# Designing a minibinder for glutathione S-transferase

The target is a glutathione S-transferase from Pseudomonadota, possibly a single domain of it.

Target sequence: MARIGAPPAARDDVVHAVHERIAFCWAHMDSRLSPGSYLLGDALTVLDLYVTVVSRFGPWRARFCEVAPRMAPVVRRVDNEPRLQAFWRERFALE

Starting binder: MSRRLRRRWRRRPKREMKDLLKRLKDDGGDELFSEKAQDLYDVMMDPDDDLDPEDVFDKIMKKIK

In silico complex, binder last:
């Protein structure tokens, strides 16, 4: 029977490694897009919503903006969409 | 990455996305779902919580084209 268990510091390293893998994915996506007002062009789509929502999770919005400079302005535009304000306020607590 | 950690990093964002779209559908969000956007949504919301981040992003990038 194999021994299973990792120390707490190893778990933090695992989380960090996963976050950096996701950051790399964001950077790759950013390098392959030519956004207009939104990621696919002039119209807001579910892709813009997905990226805006998911980039609030690890490795967090600040890291996303660092590695995805072309997508960052779009995400901020979606953050400021008037019809989405109630949702952002309710689910993300203005943080 | 453990299965539990994978589910947490995958599951929470998907739940928030589902709830957002339900709210927007009630508020006239039909224009969000062009044909390409629907294909992307299916990839984004794949029910398999064990998918690696790279797998999800690769599938998204294939559909953007």
């Amino acid at each position: 029977m194999a021994r299973i268990g990792a120390p707490p510091a190893a778990r933090d390293d695992v989380v960090h490694a996963v976050h950096e893998r996701i950051a790399f994915c964001w950077a790759h996506m950013d390098s392959r897009l030519s956004p207009g007002s939104y990621l696919l062009g002039d119209a807001l789509t579910v892709l813009d919503l997905y990226v805006t929502v998911v980039s609030r999770f690890g490795p967090w919005r600040a890291r996303f903006c660092e590695v995805a400079p072309r997508m960052a302005p779009v995400v901020r535009r979606v953050d400021n969409e008037p019809r989405l304000q109630a949702f952002w306020r309710e689910r993300f607590a203005l943080e | 990455m453990s299965r539990r950690l994978r589910r947490r990093w995958r599951r929470r964002p998907k739940r928030e996305m589902k709830d957002l779209l339900k709210r927007l559908k009630d508020d006239g969000g039909d224009e969000l779902f062009s044909e390409k956007a629907q294909d992307l949504y299916d990839v984004m919301m794949d029910p398999d919580d064990d998918l690696d981040p790279e797998d999800v992003f690769d599938k998204i990038m294939k559909k953007i084209k």

Every structure and outcome here is computed rather than measured, with effects on binding inferred from models of the complex.

## Helix 1 and its neighbours

Q: What happens with L21M in the binder's helix 1 and P53A in helix 3?

A: Predicted binding is about the same, so the starting design remains the incumbent, the best so far and the basis of the next candidate. Binder Met21 touches target Val46 as leucine did, and binder Ala53 keeps proline's contact with target Ile22. Both sites seem to tolerate another nonpolar side chain.

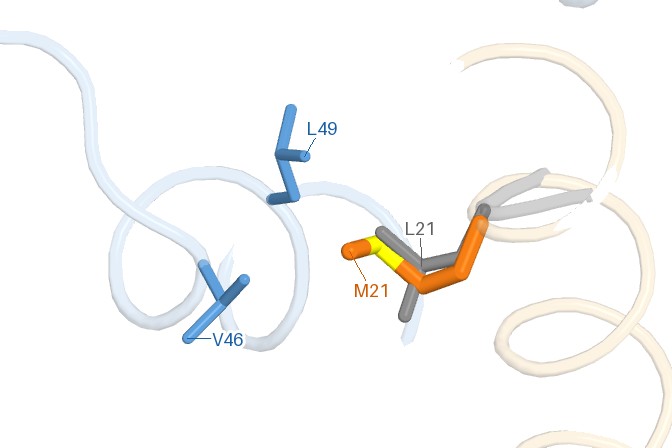
L21M beside target Val46 and Leu49, with the old side chain gray, the new one orange and target residues blue. Each close-up shows one of several predicted models, with close polar atoms joined by dashes; the text follows the consensus of the predictions, so the two can differ.

Q: How do R23K and L24Y, adjacent in helix 1, fare?

A: They make little predicted difference and are not kept. Binder Lys23 still lies against target Phe87 but lacks arginine's salt bridge to Glu90. Binder Tyr24 trades target Leu49 for Leu44 and adds a hydrogen bond to Arg83, so gains and losses may cancel.

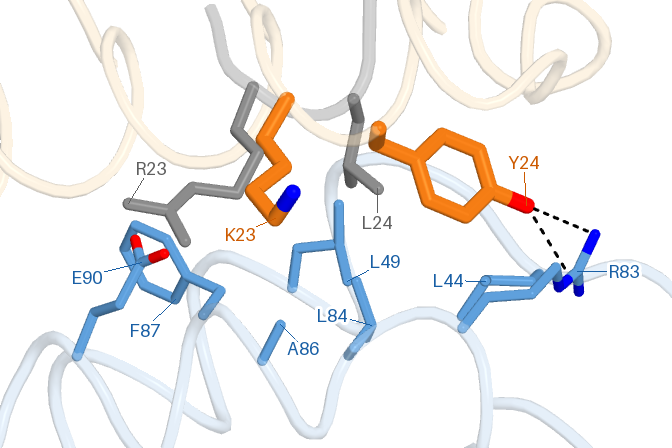
L24Y and R23K among target Leu44, Leu49, Arg83, Phe87 and Glu90.

Q: What about L5E and W9I, early in helix 1?

A: This candidate is a far poorer predicted binder and is dropped. Binder Leu5 and Trp9 only graze target Val14 and Gly58, respectively, and neither replacement holds a steady contact. Such faint contacts do not explain so large a loss.

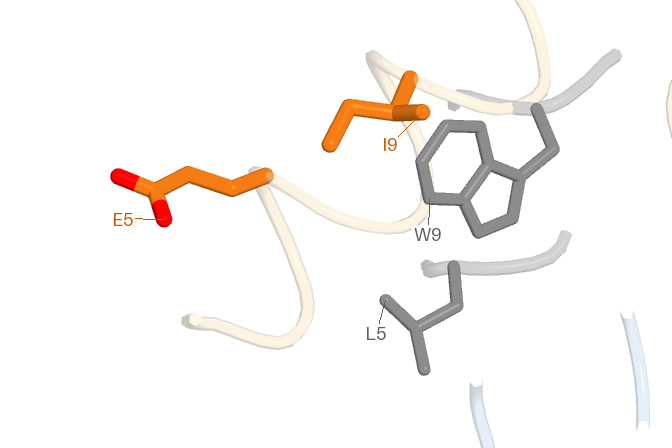
L5E and W9I, with the old binder overlaid on the new pose.

Q: What follows from L24P in helix 1 and F33L in the loop after it?

A: The pair is expected to hurt badly, and the incumbent stays. Binder Leu24 normally meets target Leu49, Arg83 and Leu84, while binder Phe33 meets target Val46. The candidate cannot be placed reliably on the target. Proline, which lacks a backbone amide hydrogen, may disrupt the helix, though neither edit is tested alone.

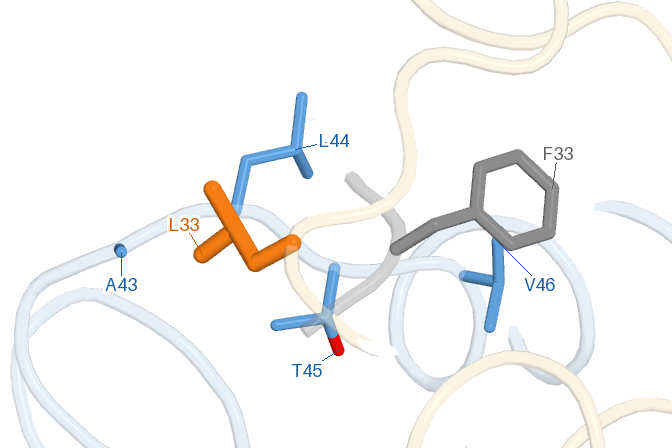
F33L near target Ala43, Leu44, Thr45 and Val46, with the candidate overlaid on the earlier pose.

Q: What do the charges of L24E and L32R do in this same region?

A: They give a much poorer predicted binder, which is set aside. Binder Glu24 forms a salt bridge with target Arg83 but gives up leucine's nonpolar contacts. Binder Leu32 rests on target Leu44 and Thr45 and makes a backbone hydrogen bond to Val46, whereas its arginine replacement only brushes that stretch. The new ion pair apparently cannot repay the lost fit.

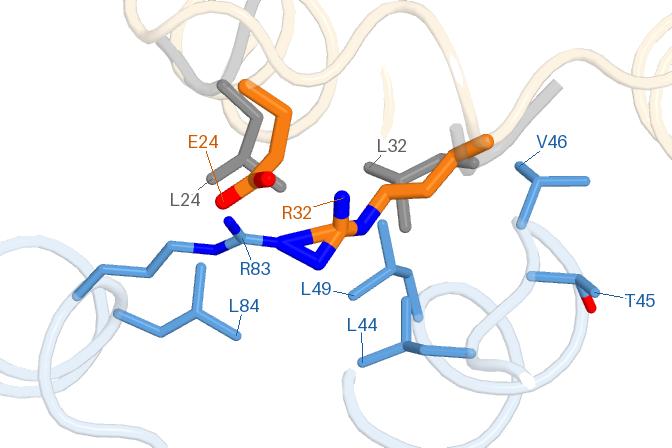
L32R and L24E with target Leu44, Thr45, Val46, Leu49, Arg83 and Leu84.

## Around target Phe57 and Phe87

Q: How does helix 1 respond to P13Y with R23K?

A: The edits are expected to hurt and are not adopted. Binder Tyr13 keeps proline's contact with target Phe57 and also reaches Tyr50 and Val54. Binder Lys23, however, loses target Phe87 and Glu90. Since lysine keeps Phe87 when paired with L24Y, the bulky tyrosine at position 13 may be nudging the helix.

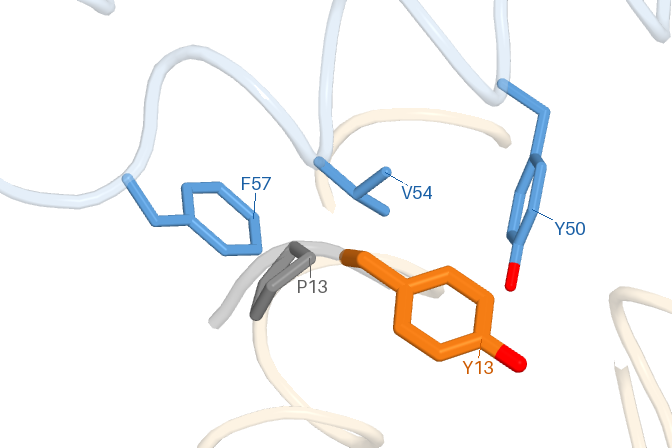
P13Y beside target Tyr50, Val54 and Phe57.

Q: And R10T with P13D, on the same helix?

A: Predicted binding falls sharply, so neither is kept. In the incumbent, binder Arg10 skims target Tyr50 and binder Pro13 sits against target Phe57. The candidate has no trustworthy placement. Aspartate's charge may be costly beside an aromatic surface, but R10T could contribute too.

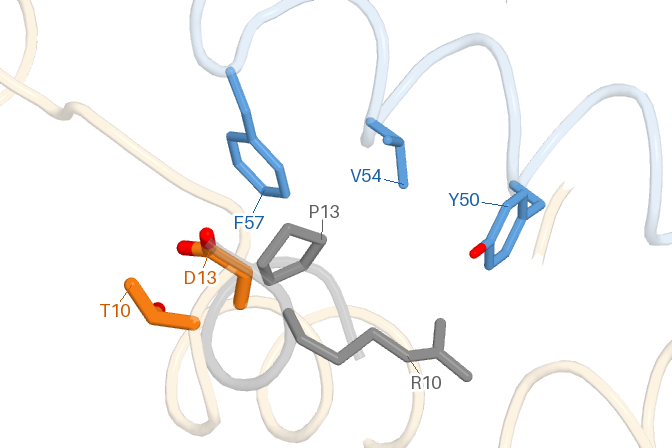
P13D and R10T with target Tyr50, Val54 and Phe57.

Q: What comes of R23Q in helix 1 and Y41H in helix 2?

A: The prediction hardly moves, and the incumbent stands. Binder Gln23 retains target Phe87 without the bridge to Glu90, and binder His41, like tyrosine, only grazes target Val46. That salt bridge again looks dispensable.

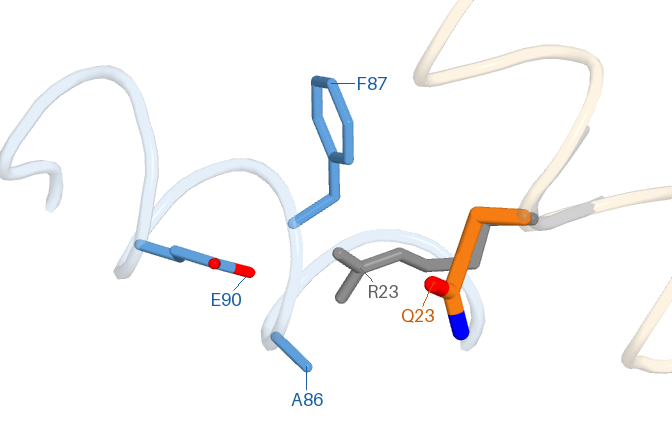
R23Q near target Ala86, Phe87 and Glu90.

Q: Where do R12N in helix 1 and V56H in helix 3 lead?

A: They lead to a poorer predicted binder, which is discarded. Binder His56 gains a hydrogen bond to target Tyr50, which valine scarcely reaches, but binder Asn12 mostly loses arginine's contact with target Phe57. A long arginine can lie along an aromatic ring, and that may matter more than the new bond.

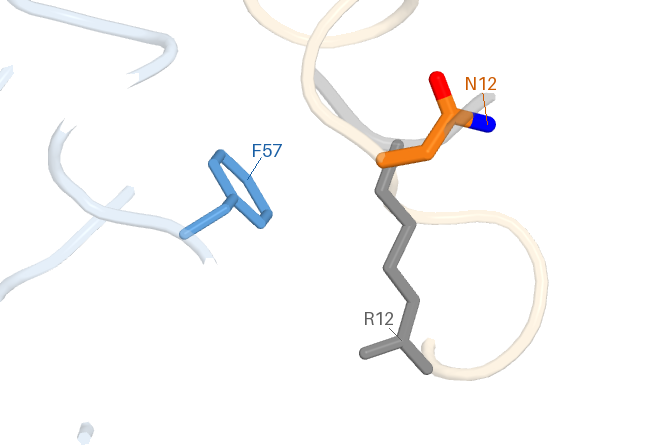
R12N beside target Phe57.

## The end of helix 1 and the loops

Q: What is the effect of L20N and D27N, both in helix 1?

A: They are expected to hurt greatly and are left behind. Binder Leu20 nestles against target Leu49 and Phe87, while binder Asp27 just reaches target Arg83. No dependable pose emerges for the candidate. A polar amide in leucine's nonpolar site is a plausible cause, though the edits are not separated.

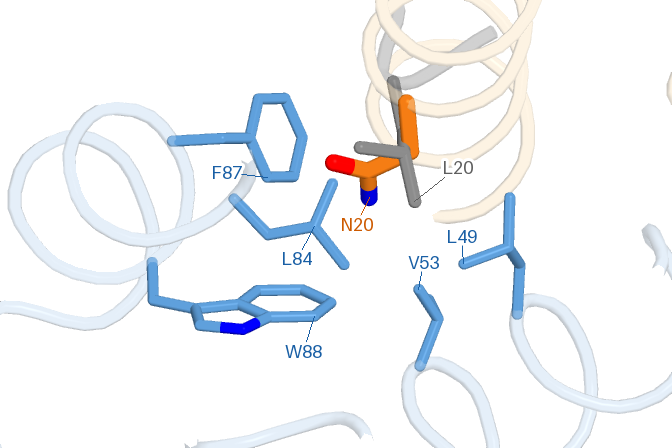
L20N among target Leu49, Val53, Leu84, Phe87 and Trp88, with the candidate overlaid on the earlier pose.

Q: How do the loop edits L32E and D52S turn out?

A: The result is a far poorer predicted binder, and the incumbent holds. Binder Glu32 loses leucine's contacts with target Leu44 and Thr45, along with the backbone bond to Val46. Binder Ser52 loses a faint contact with target Arg21, and the pose shifts. Together with the L32R candidate, this suggests that charge suits position 32 poorly.

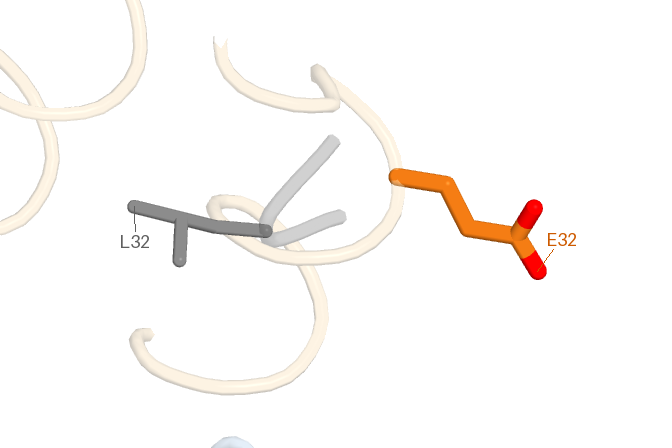
L32E, with the old binder overlaid on the new pose.

Q: What about R23I in helix 1 with G29D in the following loop?

A: This is a better predicted binder and becomes the incumbent. Binder Ile23 gives up the bridge to target Glu90 but touches Leu84 as well as Phe87. Binder Asp29 forms a salt bridge with target Arg83, which glycine hardly contacts. Farther off, binder Trp9 settles against target Val54 and Phe57. Added nonpolar contact and charge pairing may both contribute.

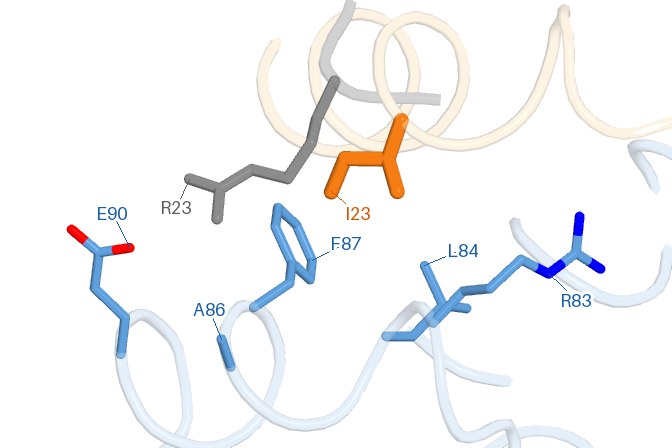
R23I among target Arg83, Leu84, Ala86, Phe87 and Glu90.

## Across the three binder helices

Q: With R23I and G29D in place, what do L40K in helix 2 and M61Y in helix 3 do?

A: They are expected to hurt severely and are rejected. Binder Lys40 keeps leucine's contact with target Leu47 and adds target Leu40, bringing a charge near nonpolar side chains. Binder Met61 fits against target Met29 and Arg32, whereas the more rigid tyrosine only skims Met29. Either change could account for the loss.

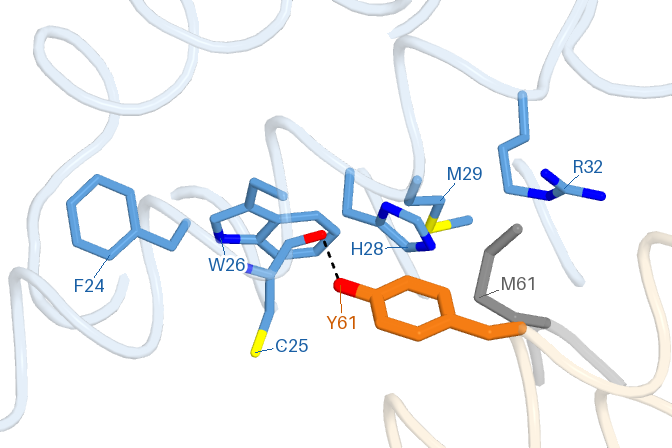
M61Y near target Cys25, Trp26, His28, Met29 and Arg32.

Q: How about E16Y in helix 1 and K65Q at the binder's C-terminus?

A: The pair is expected to help, and both edits join the incumbent. Binder Tyr16 gives up glutamate's salt bridge to target Arg91, still touches Val53, Phe87 and Arg91, and adds Phe92. An aromatic ring plausibly suits these neighbours. Binder residue 65 only brushes target Arg32 either way, so the contacts point toward Tyr16 without isolating its effect.

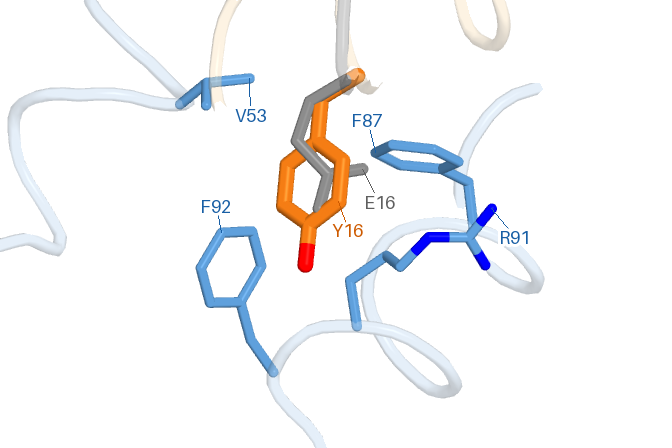
E16Y among target Val53, Phe87, Arg91 and Phe92.

Q: What happens with L21F in helix 1 and L32F in the loop?

A: The candidate is a poorer predicted binder, so both leucines stay. Binder Phe21 touches target Val46 as before. Binder Phe32 contacts target Thr45, Val46 and Leu49, but loses Leu44 and the backbone hydrogen bond, while binder Phe33 leaves target Val46. The larger rings may crowd the loop.

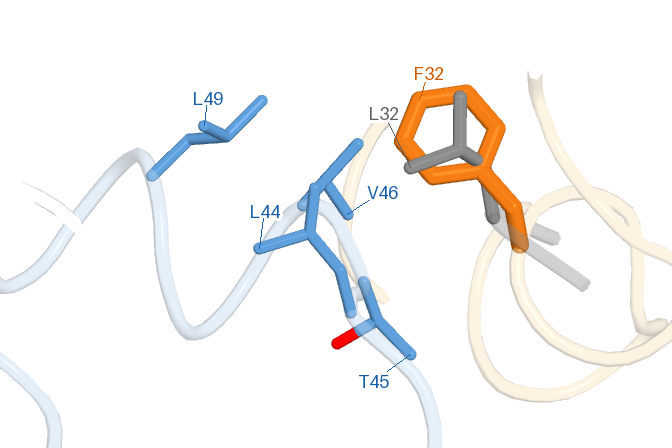
L32F beside target Leu44, Thr45, Val46 and Leu49.

Q: What do P13V in helix 1 and M44I in helix 2 change?

A: Predicted binding is roughly level, and the incumbent is retained. Binder Val13 touches target Tyr50, Val54 and Phe57, as proline now does. Binder Ile44 keeps target Val46 and Tyr50 but loses Leu47, which binder Ile60 picks up. The backbone bond from binder Leu32 also disappears, so its loss need not be costly.

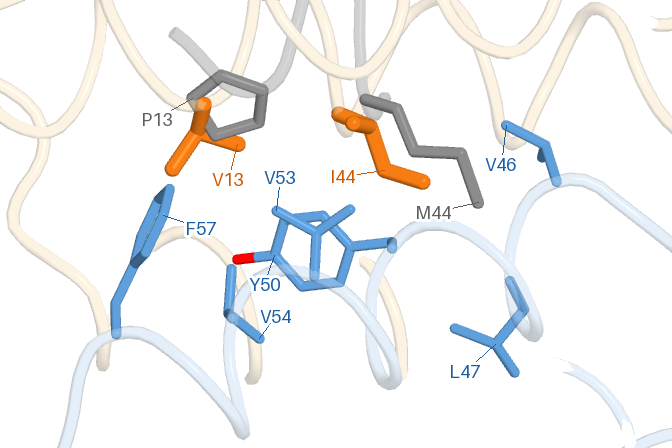
P13V and M44I with target Val46, Leu47, Tyr50, Val53, Val54 and Phe57.

## The whole interface

The best design carries E16Y, R23I, G29D and K65Q. It is a far better predicted binder than the start, and its interface is modelled with confidence.

Final binder: MSRRLRRRWRRRPKRYMKDLLKILKDDGDDELFSEKAQDLYDVMMDPDDDLDPEDVFDKIMKKIQ

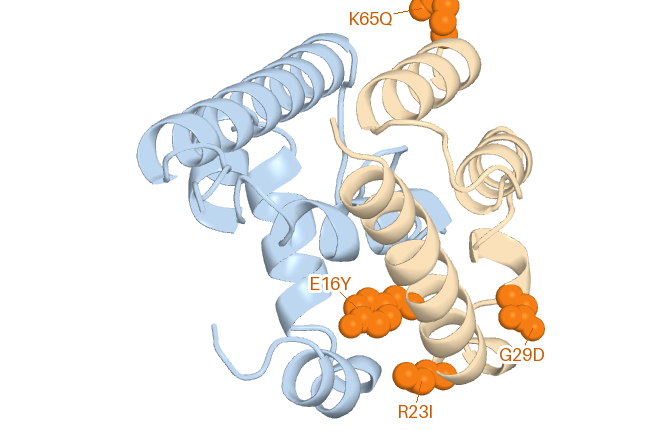
The final complex, with the target pale blue, the binder pale orange and side chains that differ from the start as orange spheres.

The predictions favor a largely nonpolar face on binder helix 1. Tyr16 supplies an aromatic ring beside target Phe87 and Phe92, while binder Leu20, Ile23 and Leu24 cover target Leu49, Leu84 and Phe87. Binder Trp9, Arg12 and a compact proline or valine at position 13 gather around target Phe57.

They also favor leucine at binder position 32, against target Leu44 and Thr45, and nonpolar side chains at binder positions 17, 21, 33, 40 and 44 around target Val46 and Leu47. On helix 3, binder Phe57 and Met61 cover the area around target Met29.

Charge appears best placed at the edges. An acidic residue near target Arg83 fits, although binder Asp27 rather than Asp29 makes that bridge in the final model. Because the edits come in pairs, lessons about single positions remain inferences. With that caution, the predictions favor avoiding charge at binder positions 13, 24, 32 and 40, a polar residue at 20, proline at 24, and bulky rings at 13, 32 and 61.